# Fitting a helical minibinder to a cyanobacterial low-complexity protein

How can a small binder grip a surface made mostly of loops, where aromatic and aliphatic side chains lie among glycines, polar groups and positive charges? It has to cover the greasy patches without stranding the polar atoms between them. That was the problem posed by this site on a low-complexity protein from Cyanobacteriota.

Target sequence: MHAYTRYSLDLLTQNYSRGQIQFHHLDLRHVSLEGIKLPFVEFIDCNLSGLNLSGAFMPGGVFTHSILRKSKLNWANLIGSDFFRADLSGAQLNRALLSGAKLTGIKLQGAVLREAVLSGSDLRGANLKQACLRGANLSHANLQGADLREADLTNADLDGANLIGAMMPDNTYMDYSFDMLPAGAE

Starting binder, 64 residues: MSKNDKGLTSEEKLKKKLKKELVKEAIELKDEFKSLPDFRTNDELFDEFIKRTEELVKAYKKLK

The predicted pose of the binder on its target:
């Protein structure tokens, strides 16, 4: 287990204003970052569990190997962000902006993403078991091989989404070759 | 005298400056749209905000 360095809000913002973008092995669990403006910030191997990031402005943010379990990211701007090997299990992402985000293999089990904007995002192999995606915009998202078992997709927009190989909420497996053949194949 | 420019090539110094400018532009973009009433419920304004933010992210990634 990597040791984490406890950081204050003041130290974080001071270093960021000096041009430091990358932060490694920080423990931020005791600060509130609600509404903070940290575009392009990189939190690598950080412990952000339970952290309040609601309304944070972090487009292009990188959260590689970071733990964000049960964090609050409601209304956060995470456009084009990268969550490689991040754990967001149980996180709140209501109305978060995640268009174009790299979410390959992300852990989102039990996460709440009501009305989140995930258009054009890369969700290949994502763990979305038991996630709430009510009203989410998943148009043109890549959901190949994603696990959506027990997810709630009520009113989600899946126009143009790629669901080949996904496990669907009713435990069925999406197989292009079985269900996508044109009627004229008869 | 720069705080963290010690030992950087001219190209590295330019990239660092451009990254700082993009941070400033991203914050200005957010502040511009924050001042507009109902931007998330106005489809055209919302789509423009998304598009311009994506462009800034792409520009930043090219400097890495």
């Amino acid at each position: 287990m990597h040791a984490y360095t406890r950081y204050s809000l003041d130290l974080l913002t001071q270093n960021y204003s000096r041009g430091q973008i990358q932060f490694h092995h920080l423990d931020l669990r005791h600060v509130s970052l609600e509404g903070i403006k940290l575009p392009f910030v990189e939190f690598i191997d950080c412990n952000l569990s339970g952290l309040n990031l609601s309304g944070a402005f972090m487009p292009g943010g990188v959260f590689t190997h970071s733990i964000l379990r049960k964090s609050k990211l409601n209304w956060a701007n995470l456009i084009g962000s990268d969550f490689f090997r991040a754990d967001l299990s149980g996180a709140q992402l209501n109305r978060a902006l995640l268009s174009g985000a790299k979410l390959t293999g992300i852990k989102l089990q039990g996460a709440v993403l009501r009305e989140a904007v995930l258009s054009g995002s890369d969700l290949r192999g994502a763990n979305l078991k038991q996630a709430c995606l009510r009203g989410a915009n998943l148009s043109h998202a890549n959901l190949q091989g994603a696990d959506l078992r027990e997810a709630d997709l009520t009113n989600a927009d899946l126009d143009g989404a790629n669901l080949i190989g996904a496990m669907m909420p009713d435990n069925t497996y999406m197989d292009y070759s079985f269900d996508m053949l044109p009627a004229g194949a008869e | 005298m720069s705080k963290n420019d010690k030992g950087l090539t001219s190209e590295e110094k330019l990239k660092k400056k451009l990254k700082k400018e993009l941070v400033k532009e991203a914050i200005e973009l957010k502040d511009e749209f924050k001042s507009l009433p109902d931007f998330r419920t106005n489809d055209e304004l919302f789509d423009e905000f998304i598009k311009r933010t994506e462009e800034l992210v792409k520009a930043y990634k090219k400097l890495k």

Nothing here was measured; every structure and every outcome is a computed prediction. Each round made one or more swaps in the working design, the best binder up to that point, and was judged against it.

## The binder's loop and second helix

Round 1 combined R40F+E54W+V57S+Y60R. Binder Arg40 had touched target Arg95 and Leu97, and Glu54 target Ile79 and Ser99. Val57 had rested on target Pro59, Gly60 and Gly80, and Tyr60 on target Phe40. The variant was predicted to bind far worse. It could not be placed reliably on the target, and no single swap could be blamed.

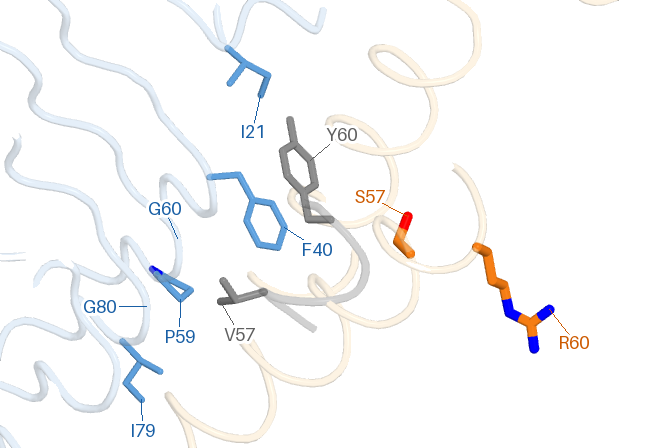
Y60R and V57S laid onto the earlier pose near target Phe40, Pro59 and Gly60, with old side chains gray, new ones orange and target residues blue. Throughout, dashed lines are the polar contacts of just the one model drawn; the text counts only contacts that most of the models share.

Round 2 made I50W, where the isoleucine had touched only target Ile79. This was a far better predicted binder and became the working design. The tryptophan spanned target Ile79, Leu97, Ser99 and Val117, and the binder's loop gained contacts while its first helix lost some. The broad ring probably covered hydrophobic surface that this design had left open.

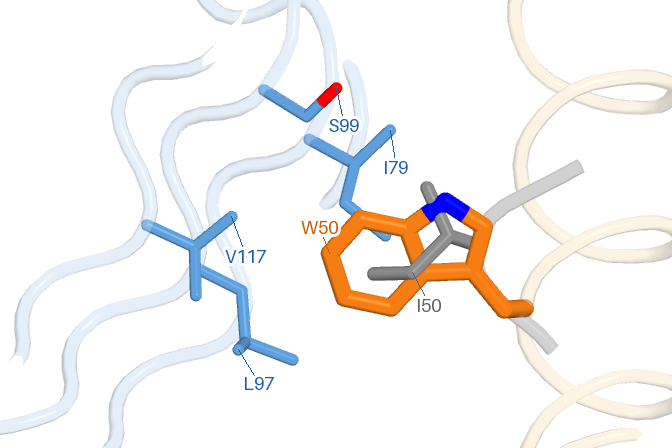
I50W beside target Ile79, Leu97, Ser99 and Val117.

## Across both helices

Round 3 tried V23Y+D31S+R40M+W50F. Binder Val23 had touched target Tyr16 and Phe40, Asp31 had formed a salt bridge with target Lys37, and Arg40 had met target Val117, part of the patch under Trp50. Predicted binding was much worse, with no dependable pose to show why.

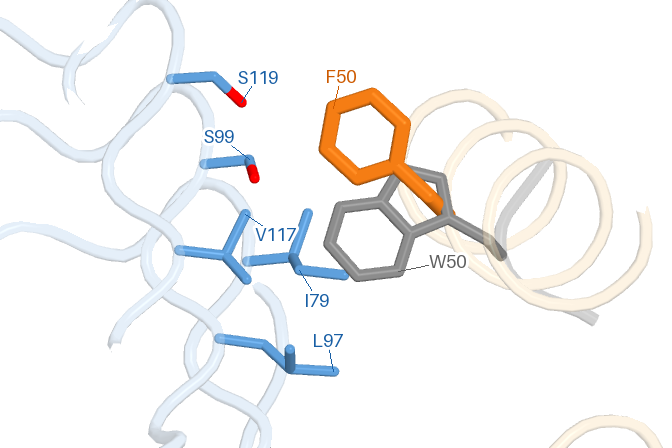
W50F near target Ile79, Leu97 and Val117.

In round 4 came F39Q+F46L+T53V+K61N. Binder Phe39 and Phe46 had leaned on target Arg95 and Leu97 respectively, and Thr53 on target Pro59 and Ile79, while Lys61 had hydrogen-bonded to the backbone of target Gly80. The set was predicted to be very harmful. The binder's placement became uncertain, leaving the cause open.

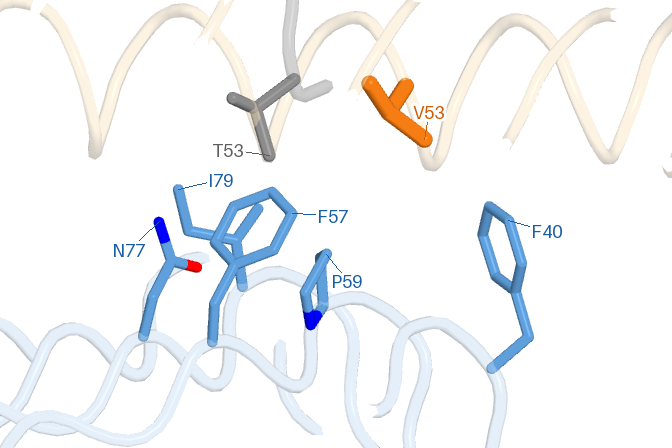
T53V laid onto the earlier pose, near target Pro59, Asn77 and Ile79.

Round 5 introduced V23I+K30A+K34M+F46L. Binder Val23 had contacted target Tyr16 and Phe40, Lys30 target Lys37 and Phe57, and Phe46 target Leu97; Lys34 had no lasting partner. The variant was predicted to bind better, and all four swaps were carried forward. Ile23 and Ala30 kept the old contacts, Leu46 lost its own, and Met34 reached target Lys37 and Phe57. Binder Thr53 also gained a hydrogen bond to target Asn77. Removing two positive charges near target Lys37 may have helped, though no swap was tested alone.

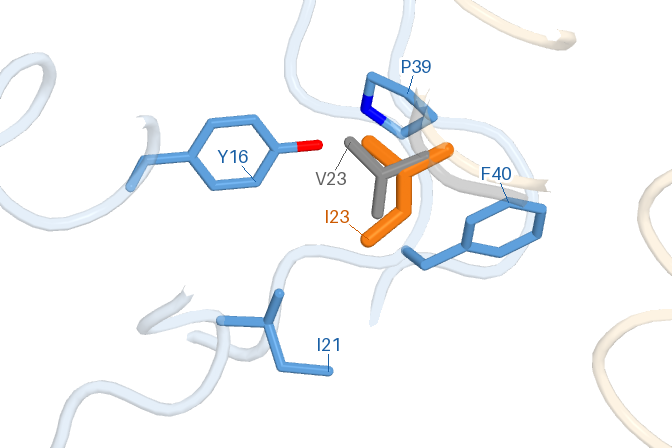
V23I beside target Tyr16 and Phe40.

Round 6 tested M34K+W50I+K62E+K64S. Binder Met34 had lain against target Lys37 and Phe57, and Trp50 by now against target Ile79 and Val117; neither lysine had a steady contact. Together the swaps were predicted to be harmless but no improvement, so the working design stood. Lys34 lost touch with the target, while binder Leu46, Phe49 and Ile50 all met target Leu97, perhaps compensating.

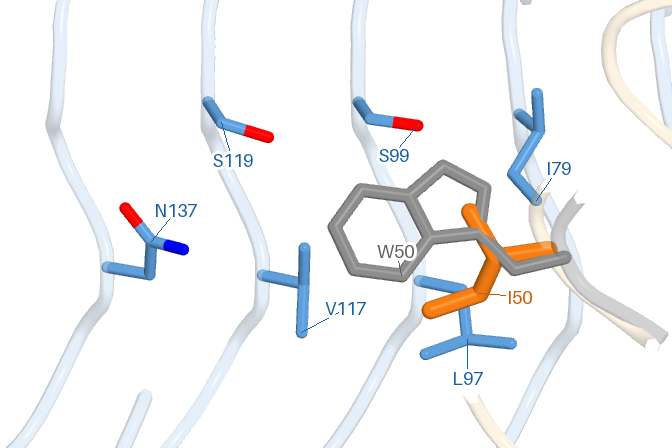
W50I near target Ile79, Leu97 and Val117.

Round 7 made D31L, replacing the salt-bridge partner of target Lys37. A much poorer predicted binder resulted. The leucine still touched that lysine but could not pair with its charge, the likely reason for the loss.

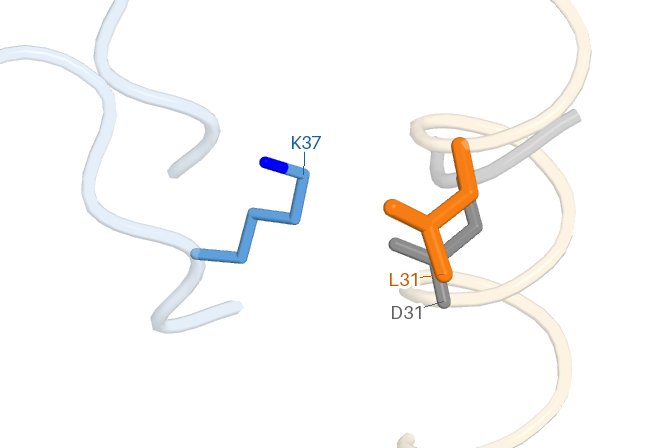
D31L beside target Lys37.

## Around the target's prolines

Round 8 joined A26M+F49I+V57N+Y60K. Binder Ala26 had sat on target Pro39 and Phe57, Phe49 on target Phe57, Val57 on target Pro59, Gly60 and Ile79, and Tyr60 on target Phe40. The combination was predicted to bind far worse. No trustworthy complex emerged, possibly because several nonpolar contacts were disturbed at once.

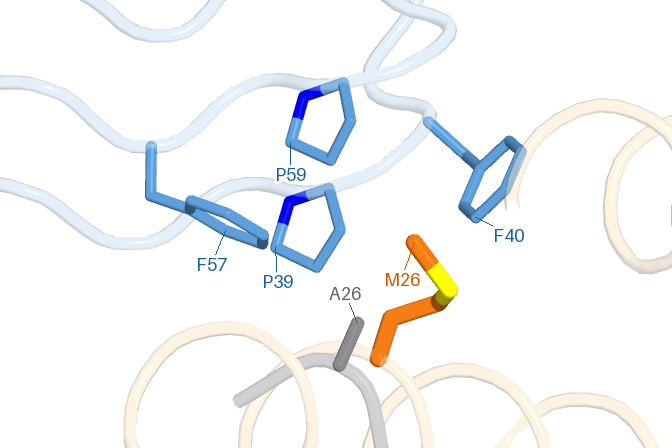
A26M near target Pro39, Phe40 and Phe57.

Round 9 isolated V57N, at the valine over target Pro59, Gly60 and Ile79. Even alone, it was predicted to be very harmful, and the pose was again unreliable. Asparagine is close to valine in size, so its polar amide was probably a poor match for this largely nonpolar spot.

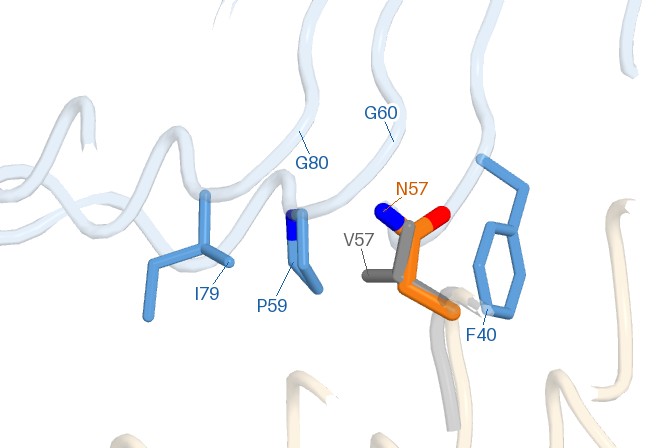
V57N laid onto the earlier pose, near target Pro59, Gly60 and Ile79.

## The target's Trp75, Leu97 and Ser99

Round 10 paired L46W+W50I. Binder Leu46 had lacked a steady contact, while Trp50 had covered target Ile79 and Val117. The pair gave a better predicted binder, which became the working design. Trp46 lay against target Trp75 and Leu97, and Ile50 against target Ile79 and Leu97. In effect the large ring moved one helical turn, plausibly gaining an aromatic partner while isoleucine kept the neighbouring patch covered.

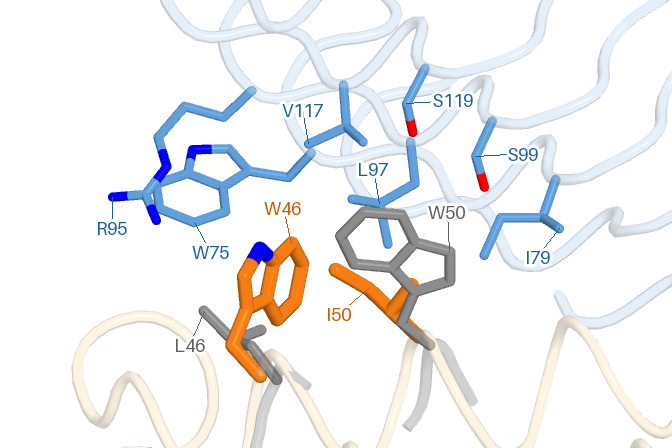
L46W and W50I among target Trp75, Ile79 and Leu97.

Round 11 applied R40I+E54R. Binder Arg40 had rested on target Trp75, and Glu54 had touched target Ile79 and hydrogen-bonded to target Ser99. This variant was predicted to bind worse. Ile40 kept the loop's contact and Arg54 the hydrogen bond, but position 54 no longer touched target Ile79. That loss or the altered charges may have been responsible.

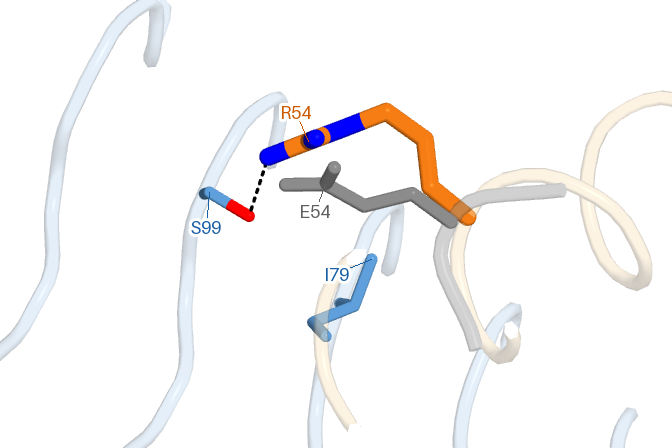
E54R beside target Ile79 and Ser99.

## Around the target's Phe57

Round 12 made A30V, at an alanine facing target Lys37 and Phe57. The swap was predicted to be harmful. Valine kept both partners, but binder Met34 lost target Lys37. A side chain branched next to the backbone may have fitted awkwardly here, and valine also favors helices less than alanine does.

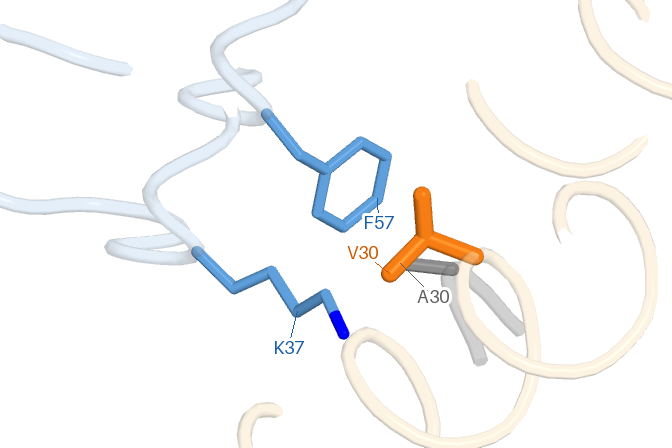
A30V against target Lys37 and Phe57.

Round 13 brought F49H+L56R. Binder Phe49 had touched target Phe57, Asn77 and Leu97, whereas Leu56 had only grazed target Phe40. The result was a poorer predicted binder. His49 stayed on target Phe57 and hydrogen-bonded to target Asn77 but lost Leu97, and Arg56 remained marginal. The polar bond may not have repaid the lost hydrophobic contact, although the arginine could also have mattered.

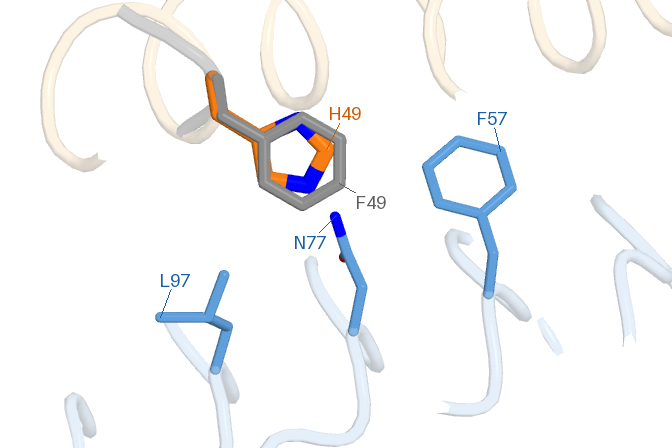
F49H among target Phe57, Asn77 and Leu97.

Round 14 combined L22F+T53M+V57L+Y60W. Binder Leu22 had brushed target Phe40, on which Tyr60 rested. Thr53 and Val57 had shared target Pro59 and Ile79, with the threonine also hydrogen-bonded to target Asn77. Predicted binding was far worse. No reliable pose was found; enlarging four side chains together may have crowded the interface.

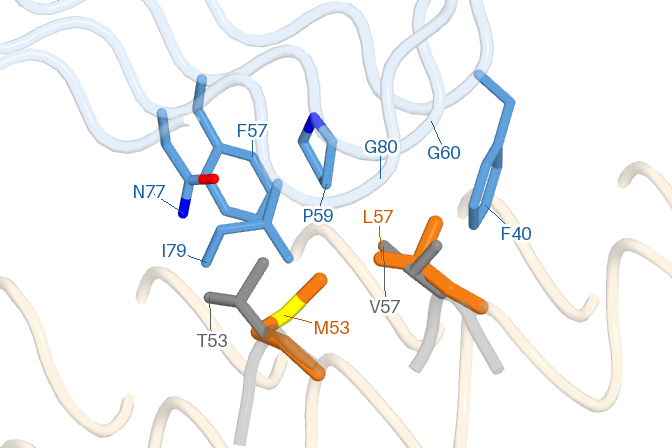
T53M and V57L near target Pro59, Asn77 and Ile79.

Round 15 tested A26V, where the alanine had nestled against target Pro39 and Phe57. It was predicted to bind much worse. Valine added target Phe40, but binder Ala30 and Met34 lost target Lys37, and Phe49 lost target Asn77. The extra bulk probably propped the neighbouring residues away from the surface.

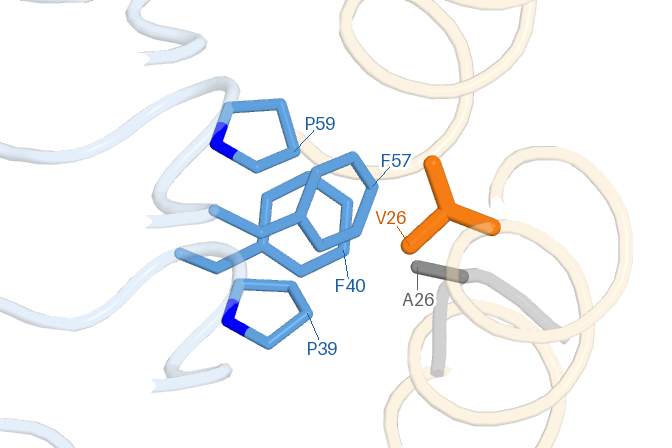
A26V against target Pro39, Phe40 and Phe57.

## The binder's loop and its flanking helices

Round 16 tried R40W+L56W. Binder Arg40 had lain on target Trp75, and Leu56 had scarcely reached target Phe40. The pair was predicted to be very harmful. Trp40 kept the loop's contact and Trp56 spread over target Pro39, Phe40 and Pro59, yet binder Met34 lost target Lys37 and Val57 lost target Ile79. The new rings may have displaced better-fitting contacts.

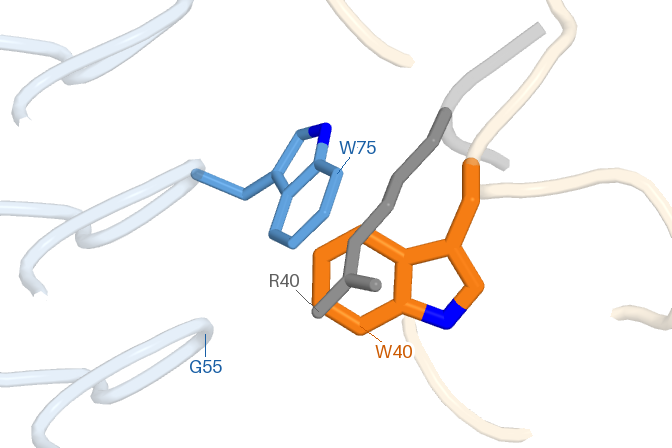
R40W beside target Gly55 and Trp75.

Round 17 made R40F+I50Y, changing the arginine on target Trp75 and the isoleucine on target Ile79 and Leu97. This was a poorer predicted binder. Both new rings kept those partners, and binder Phe40 added target Gly55. Tyr50 hydrogen-bonded to target Ser99 while binder Glu54 lost its own bond there, which suggests an exchange rather than a gain. The contacts did not otherwise explain the decline.

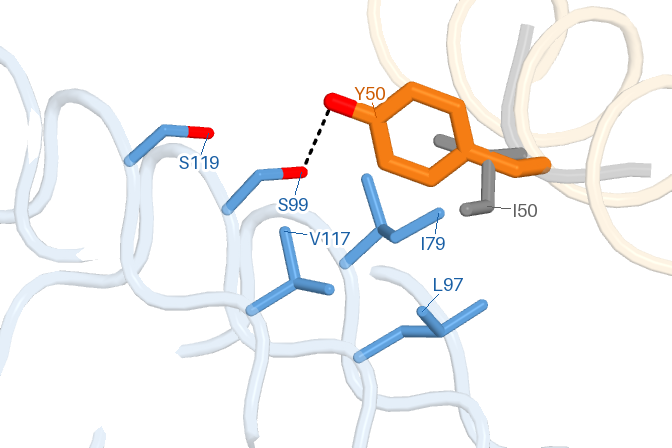
I50Y near target Ile79, Leu97 and Ser99.

Round 18 paired A26Y+A30Y. Both binder alanines had touched target Phe57, with Ala26 also on target Pro39 and Ala30 on target Lys37. The variant was predicted to bind far worse. The tyrosines retained these contacts and Tyr26 added target Pro59, but binder Met34 lost target Lys37. As with the valines, the likeliest reading was that the first helix had little room beneath it.

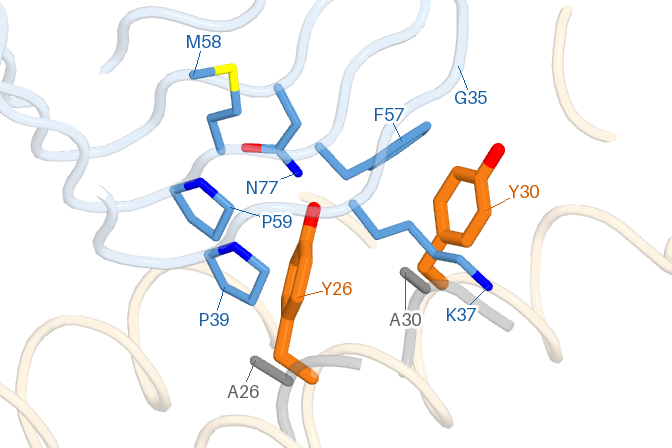
A26Y and A30Y against target Lys37, Pro39, Phe57 and Pro59.

## The whole interface

The best design was that of round 10, predicted to bind far better than the start. It differed from the start by V23I+K30A+K34M+F46W, with position 50 back at isoleucine.

Final sequence: MSKNDKGLTSEEKLKKKLKKELIKEAIELADEFMSLPDFRTNDELWDEFIKRTEELVKAYKKLK

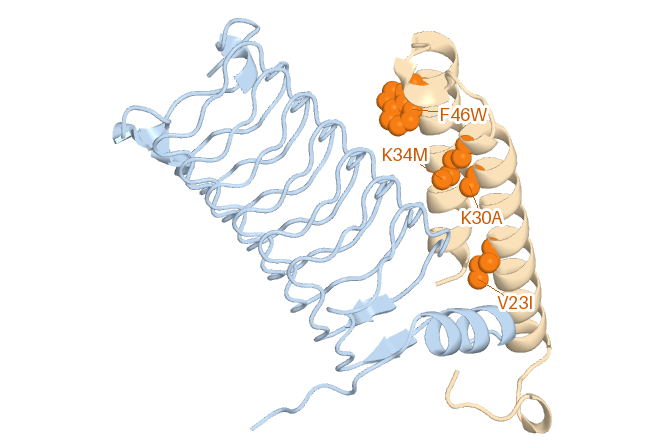
The final complex, with the target pale blue, the binder pale orange and side chains that differ from the start as orange spheres.

On the binder's first helix, the predictions favored alanines at 26 and 30, close against target Phe57, and an acidic Asp31 to pair with target Lys37. Nonpolar Ile23 and Met34 flanked them, though neither was tested alone.

On the second helix, they favored a tryptophan on the hydrophobic patch around target Leu97, best placed at 46 beside target Trp75, with isoleucine at 50. Position 57 suited a compact, nonpolar valine over target Pro59 and Gly60. Aromatic Phe49 and Tyr60, the hydrogen-bonding Thr53, Glu54 and Lys61, and the loop's Arg40 completed the binder's face, but were only ever changed in combinations.

The predictions argued against bulk at binder positions 26 and 30, loss of the charge at 31 and a polar amide at 57. They also warned against large side chains that gained contacts of their own at their neighbours' expense.